# Side-chain changes in a nanobody against a bacterial dehydrogenase

The starting design was a 117-residue nanobody that sat against helices and a strand of a bacterial dehydrogenase.

Target sequence: MKKFFLFAFALFLSTSLHAQTEKELITDTINDYIEGTSYGNQDQVRNAFHPDLNLYSIRNGKLNVWFGQDYINGIIEGRDTGRKGKILSIDYENDVAVAKAEIIIPGRDAPFIDYFMLAKADGKWTIIHKAYTVKTSD

Starting nanobody: QLQLVESGGGLVQAGGSMRLSCAASGSIIKSVMGWHRQAPGKQRELVAAISRVVETEDDSVKGRFTISRDNTKNTVYLQMNSLKVEDTAVYYCARRKIINNKVYKYWGQGTQVTVSS

This is the structural model for those sequences.
Amino acid sequence: MKKFFLFAFALFLSTSLHAQTEKELITDTINDYIEGTSYGNQDQVRNAFHPDLNLYSIRNGKLNVWFGQDYINGIIEGRDTGRKGKILSIDYENDVAVAKAEIIIPGRDAPFIDYFMLAKADGKWTIIHKAYTVKTSD
Amino acid sequence: QLQLVESGGGLVQAGGSMRLSCAASGSIIKSVMGWHRQAPGKQRELVAAISRVVETEDDSVKGRFTISRDNTKNTVYLQMNSLKVEDTAVYYCARRKIINNKVYKYWGQGTQVTVSS
Repeated sequence: MKKFFLFAFALFLSTSLHAQTEKELITDTINDYIEGTSYGNQDQVRNAFHPDLNLYSIRNGKLNVWFGQDYINGIIEGRDTGRKGKILSIDYENDVAVAKAEIIIPGRDAPFIDYFMLAKADGKWTIIHKAYTVKTSD
Repeated sequence: QLQLVESGGGLVQAGGSMRLSCAASGSIIKSVMGWHRQAPGKQRELVAAISRVVETEDDSVKGRFTISRDNTKNTVYLQMNSLKVEDTAVYYCARRKIINNKVYKYWGQGTQVTVSS
């Protein structure tokens, strides 16, 4: 009589149902940025940003740099800005990504285009730089 | 405690259309709701997501699938047009929240979509 029951089915190999793809994780990071700036949630934006992130644009033909911590600190908690966003593309390789989004801000004649560079460190995707410009019409 | 229940899956011919529904037991107004799919032998992938301020669709379904929501019914929809055999998968509804810097993600049980040639 075998007393050792073959419950050696200790195969706790997780199914892929709980694993997120890299594209999903990158999307979540960008959504946190868009939502945080739309609803006025500094912590949500901080979760999406690398601490050393800056924002870059061209003003009067020259590079303008907005320090990321100043950007976050300027977000008014709880203020609905009416911003909306659409992620247009995500391209990644291993632990680095670039992404593009359209940002619509109430009261402006044209949307912005945001280009994100992202990196994955310690299992987490963060935006490490953002460049932005006014969307041109064709 | 929030429950997500998908419905509307089944068998459809290629080129056809199908509408999936995801009923939530509570309010979805302040959530990012999403549809994901998992084909046999593949990782689950994001198909589309929607919130009050965000809408995105994966490149593989752009122009063919439309995500929408009805906040009064706490329901999210996926309208799938021009279906391809490659769209065959189990489709899952998901809800994502951040509370105190912690991400919470809730999943439905899934509904099978099978596209025959």

Every structure and binding effect described here was computed, so each is a plausible estimate and none is a measurement. Residues are numbered sequentially along each chain, without an antibody numbering scheme.

CDR2 lay at the center of the interface. The backbones of its V53 and E55 hydrogen bonded to the target strand at G85, while its V54 rested on the target helix at N31 and I34. In CDR3, R96 formed salt bridges with target D28 and D32, and K105 paired with target E24. Each design below was built on the best one so far, called the template, and compared with it.

## S51I+K105F

Following S51I+K105F, the target was predicted to be bound less well than by the template. Binder S51 in CDR2 had hydrogen bonded to target E35, and binder K105 had formed a salt bridge with target E24. Neither hydrophobic replacement can serve an acidic partner in that way. The design could not be placed reliably, however, and neither change could be blamed alone.

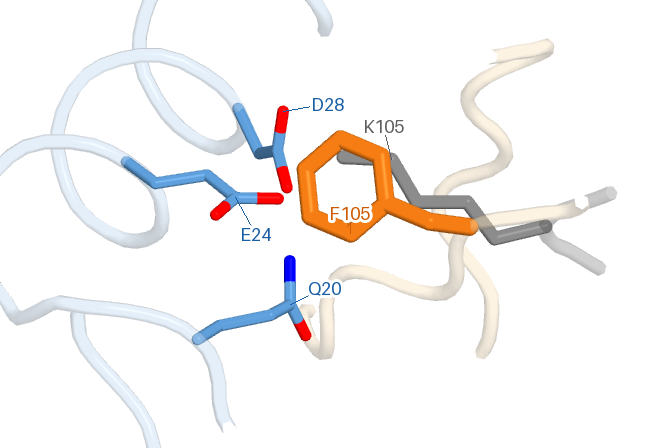
K105F laid onto the template's pose near target Q20, E24 and D28, with the old side chain gray, the new one orange and target residues blue. In every panel, a dashed line is a polar contact in that particular model; a bond that most other predictions lack is treated as absent in the text.

## V53Y

The predicted effect of V53Y was that binding got neither stronger nor weaker. The CDR2 valine had nestled against target E35, S38, Y39 and K84. The tyrosine design's position was uncertain, so contacts could not explain why the large ring was tolerated. The template kept valine.

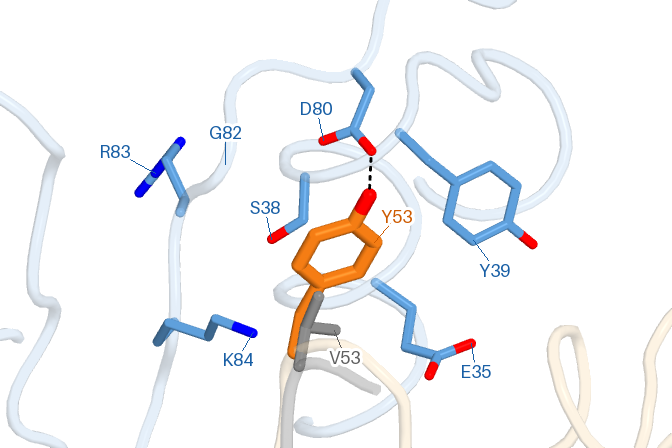
V53Y beside target E35, S38, Y39 and K84.

## V32K+N101D

For V32K+N101D, predicted affinity for the target worsened. V32 in CDR1 had only grazed target N31 and E35, as N101 in CDR3 had target D43. No dependable pose emerged. Lysine may have crowded the helix, or aspartate may have been repelled by target D43, but the changes were not tried separately.

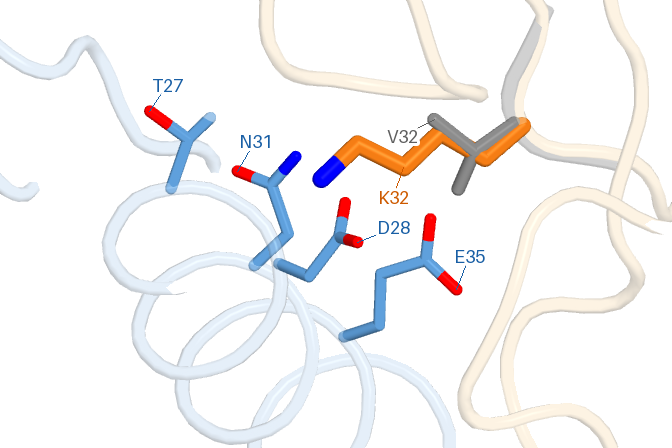
V32K laid onto the template's pose near target T27, D28, N31 and E35.

## V53E

Given V53E, the design was expected to fall short of the template in binding. A negative charge replaced a nonpolar side chain that had touched target E35. Repulsion was a reasonable inference, although the new arrangement was too uncertain to show it.

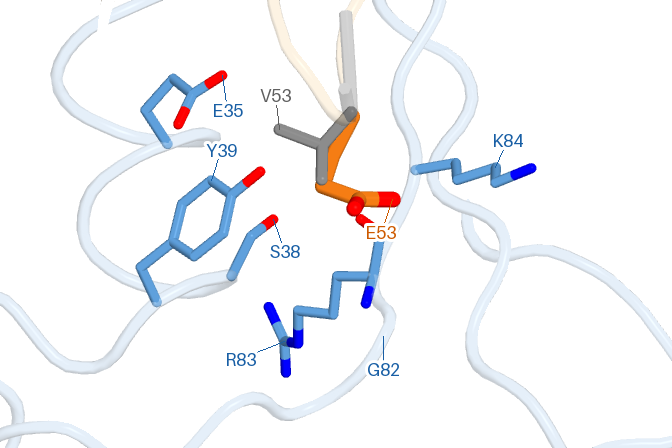
V53E near target E35, Y39, R83 and K84.

## V53H

With V53H, computed binding came out weaker than for the template. The design had no trustworthy placement. Histidine's polar ring may have been a poor substitute for valine's compact contact with target E35, S38 and Y39.

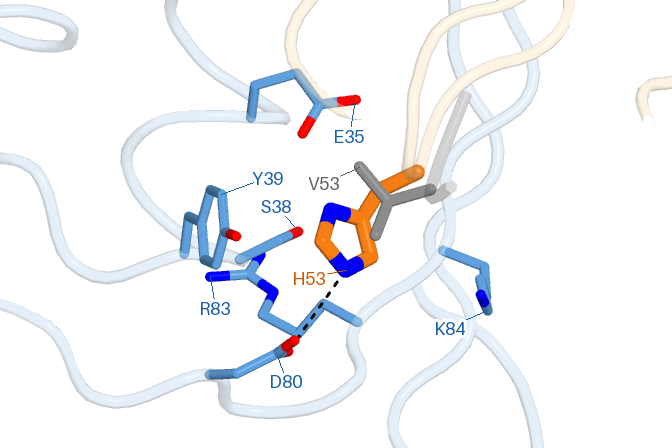
V53H among target E35, S38, Y39 and D80.

## V53W

Following V53W, the nanobody was predicted to hold the target less tightly than the template did. Its pose was unresolved. Tryptophan may have fitted badly where valine had lain between the target's helix and strand, though tyrosine's neutral result argued against bulk as the whole explanation.

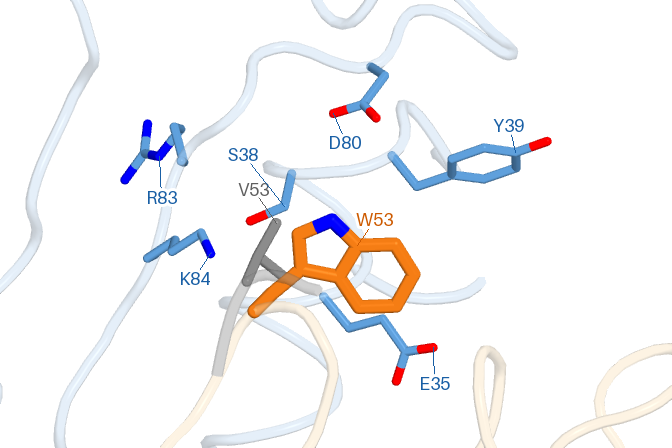
V53W beside target E35, Y39, R83 and K84.

## R52H+V54I

The effect of R52H+V54I, both in CDR2, was predicted to be stronger binding. Histidine kept arginine's hydrogen bond and packing with target Y39, gave up the salt bridge to target D80 and added a backbone hydrogen bond with target K84. Isoleucine touched target N31 and I34 as valine had, perhaps filling the space more fully.

Nearby, binder S51 switched its hydrogen bond from target E35 to N31, which binder V32 now also touched. Binder V53 traded target S38 for I34, and binder L46 left target T27. This design alone could not divide the credit, and both changes entered the template.

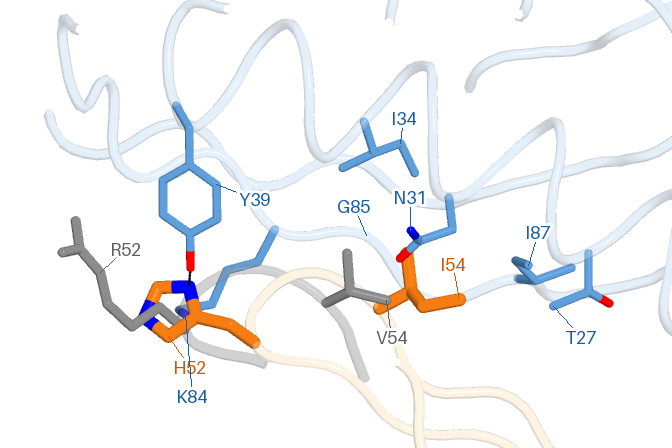
R52H+V54I with target N31, I34, Y39, K84 and I87.

## V103P

For V103P, predicted affinity improved greatly. Neither valine nor proline at this CDR3 position made steady contact with the target, so direct contacts did not explain the gain. Proline restricts the backbone and may have held the loop in a suitable shape.

Elsewhere, binder R44 gained a hydrogen bond to the backbone of target L17, and binder L46 and K105 settled against target K23 and E24, respectively. Binder H36 lost a hydrogen bond to target E24. The proline was carried forward.

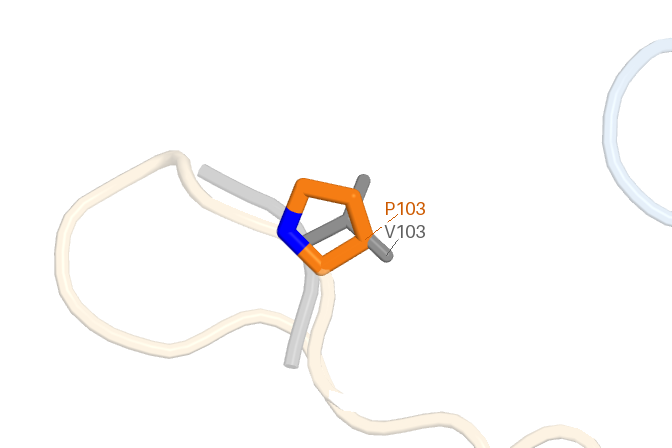
V103P, with no target residue near enough to be drawn.

## R96N

Given R96N, the design was expected to fall far short of the template in binding. Arginine had reached from CDR3 to lie against target D28 and form salt bridges with both D28 and D32. The shorter, neutral asparagine managed only a hydrogen bond to target D28, suggesting that this acidic patch called for length and positive charge.

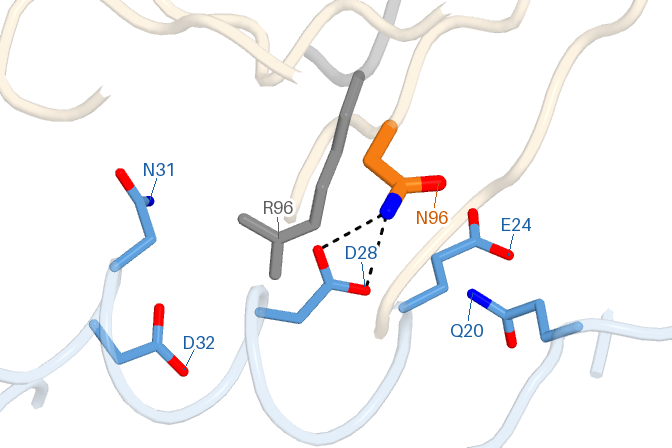
R96N facing target E24, D28, N31 and D32.

## H52R+R96T

With H52R+R96T, modelled binding came out weaker than for the template. Binder R52 exchanged histidine's hydrogen bonds to target E35 and Y39 for a salt bridge with E35. Binder T96 merely brushed target Q20, E24 and D28, and binder R44 lost its bond to target L17. Losing the salt bridges of binder R96 was a plausible cause, consistent with R96N, though the paired changes left this open.

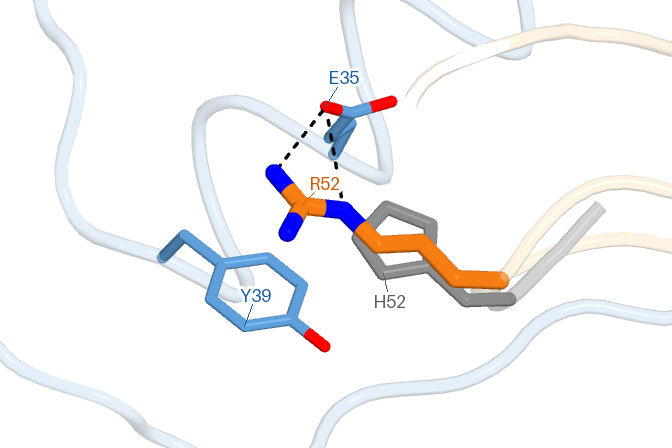
H52R beside target E35 and Y39.

## H52Y

Following H52Y, the target was predicted to be bound far worse than by the template. Tyrosine retained the backbone hydrogen bond with target K84 but none of histidine's packing or hydrogen bonding with target E35 and Y39. Binder L46 and K105 also lost their packing against target K23 and E24. The larger rigid ring may have shifted how the whole nanobody sat.

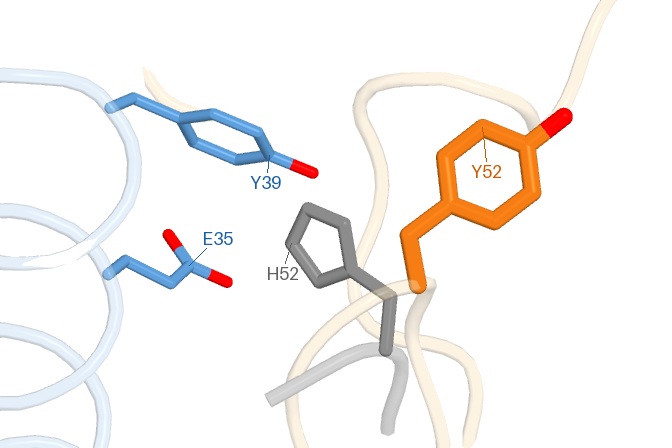
H52Y beside target E35 and Y39.

## I54V

The effect of I54V, a return to the starting residue, was expected to be much weaker binding. Valine still touched target N31 and I34, but binder V32 and S51 lost their hold on target N31. Binder L46 moved from target K23 to T27, and binder V53 regained target S38.

This design isolated position 54. Isoleucine's extra carbon appeared to help seat the neighboring residues on the helix, and it probably contributed to the gain from R52H+V54I.

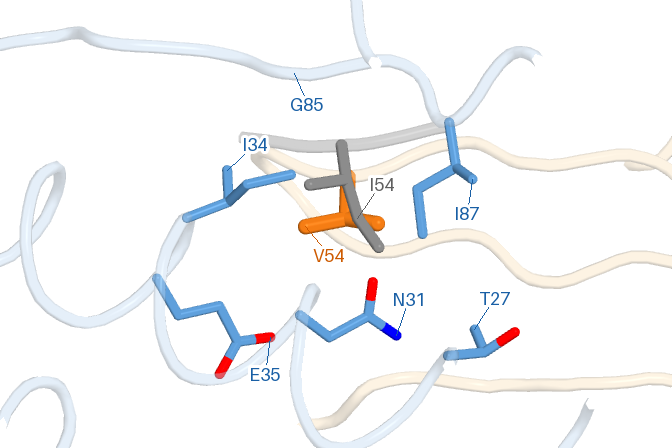
I54V among target T27, N31, I34 and I87.

## V53L

For V53L, predicted affinity worsened sharply. In this template, valine lay against target I34 and E35 while its backbone bonded to target G85. The leucine design could not be positioned with confidence. Leucine is also hydrophobic but is longer and branches farther from the backbone, so shape seemed to matter here.

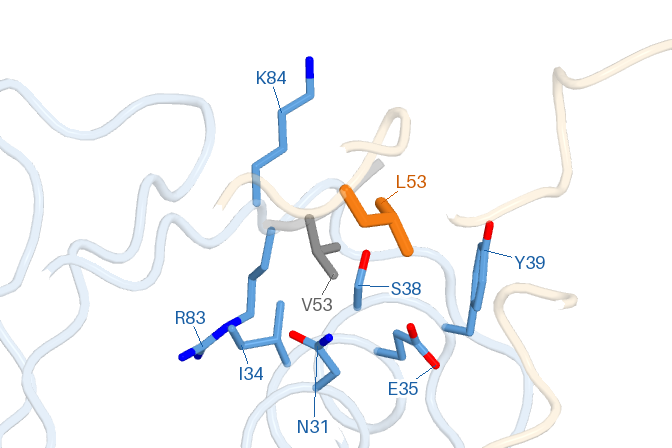
V53L near target I34, E35, S38 and Y39.

## V53E+E57Q

Given V53E+E57Q, the design was expected to trail the template in binding by a wide margin. Binder V53 had been seated on target I34 and E35, whereas E57, also in CDR2, had only skimmed target K86. The new pose was unreliable. The earlier V53E result cast suspicion on that change, without excluding an effect of E57Q.

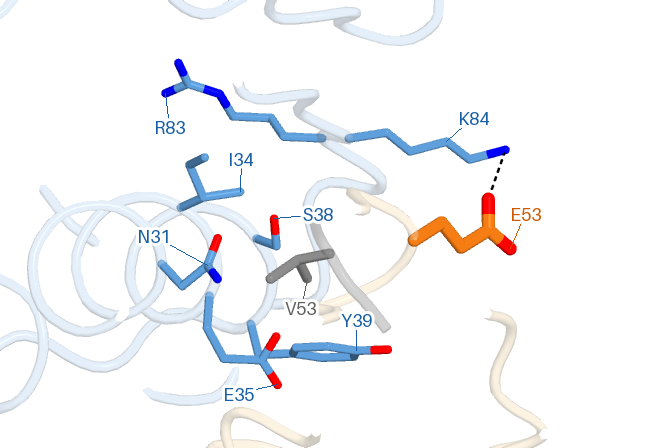
V53E near target I34, E35, Y39 and K84.

## T56F

With T56F, computed binding came out stronger than for the template. The CDR2 threonine had touched target I87 and hydrogen bonded to its backbone. Phenylalanine gave up that bond but spanned target I87 and I90. Covering more of these nonpolar strand residues apparently outweighed the loss, and F56 joined the template.

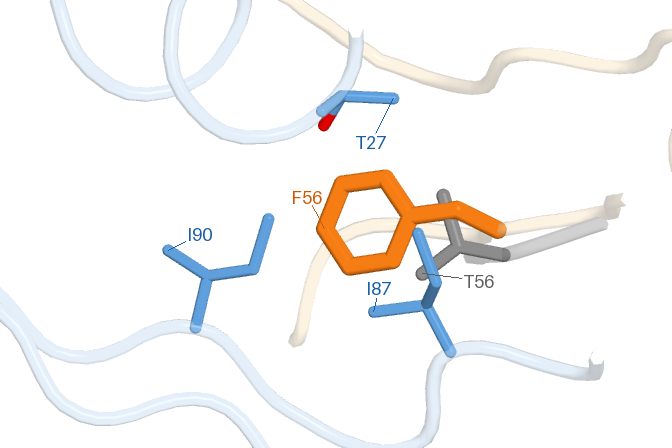
T56F with target T27, I87 and I90.

## H52M

Following H52M, the target was predicted to be bound about as well as by the template. Histidine had packed against target Y39 and made hydrogen bonds with Y39 and K84, while methionine made only glancing contact with either. Those bonds therefore seemed dispensable, and a flexible chain may have fitted where tyrosine had not. Histidine stayed in the template.

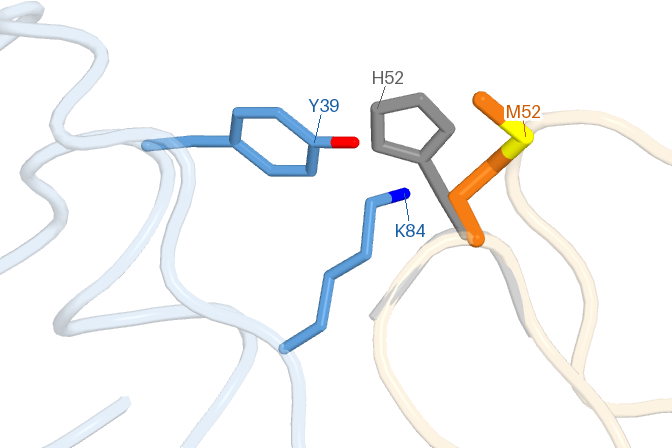
H52M beside target Y39 and K84.

## F56Y

The modelled effect of F56Y was no real shift in binding strength. Tyrosine preserved the contacts with target I87 and I90 and also reached target S89. The shared aromatic ring presumably did the work, with little net help from the hydroxyl. Phenylalanine was retained.

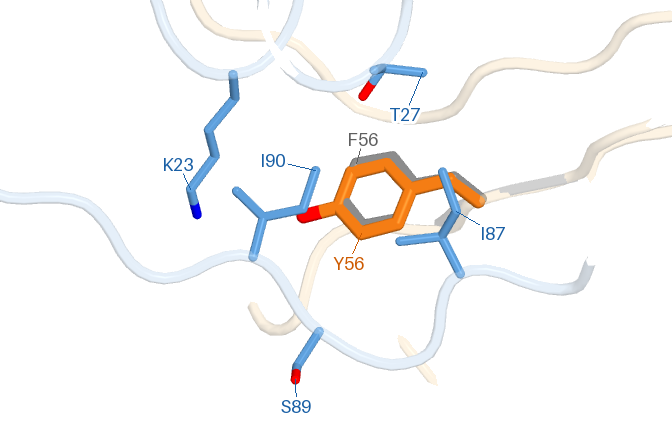
F56Y with target I87, S89 and I90.

## V53H on the updated template

For V53H in this setting, predicted affinity fell steeply. Histidine kept the backbone bond to target G85 but left target I34 and E35 for S38, Y39 and G82, and it hydrogen bonded to target D80 and the backbone of R83. Binder K105 gained a salt bridge with target D28, while binder H52 lost its contacts with target Y39. The added polar contacts apparently could not replace valine's fit against the helix.

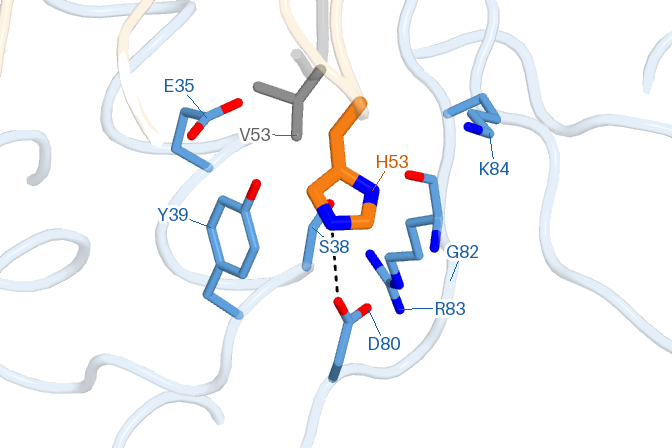
V53H among target S38, Y39, D80, G82 and R83.

## The resulting design: R52H+V54I+T56F+V103P

The highest-ranked design carried R52H+V54I+T56F+V103P. It was predicted to bind far better than the start, and its interface was modelled with confidence.

Final nanobody: QLQLVESGGGLVQAGGSMRLSCAASGSIIKSVMGWHRQAPGKQRELVAAISHVIEFEDDSVKGRFTISRDNTKNTVYLQMNSLKVEDTAVYYCARRKIINNKPYKYWGQGTQVTVSS

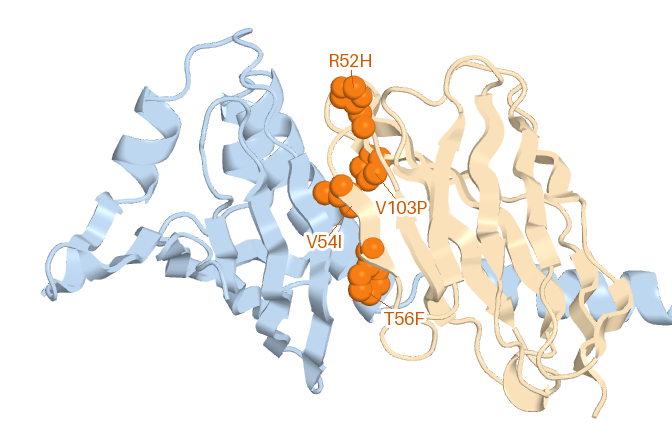
The whole final complex, with the target pale blue, the binder pale orange and the side chains that differ from the start as orange spheres.

## What the predictions favored

The predictions favored a CDR2 that paired its backbone with target G85 and I87 through binder positions 53 and 55, and fitted nonpolar side chains around that pairing. That meant valine at 53, isoleucine at 54 against target N31 and I34, and phenylalanine or tyrosine at 56 over target I87 and I90. Binder position 52 accepted histidine or methionine. In CDR3, they favored arginine at 96 facing target D28 and D32, and proline at 103, possibly for loop shape. Binder K105 complemented target E24, though its contribution was never isolated.

The changes to avoid, by these predictions, were a short neutral residue at binder position 96, tyrosine at 52 and valine at 54. Position 53 offered little room for substitution: glutamate, histidine, tryptophan and leucine all lowered predicted binding, and tyrosine only matched valine in the starting design.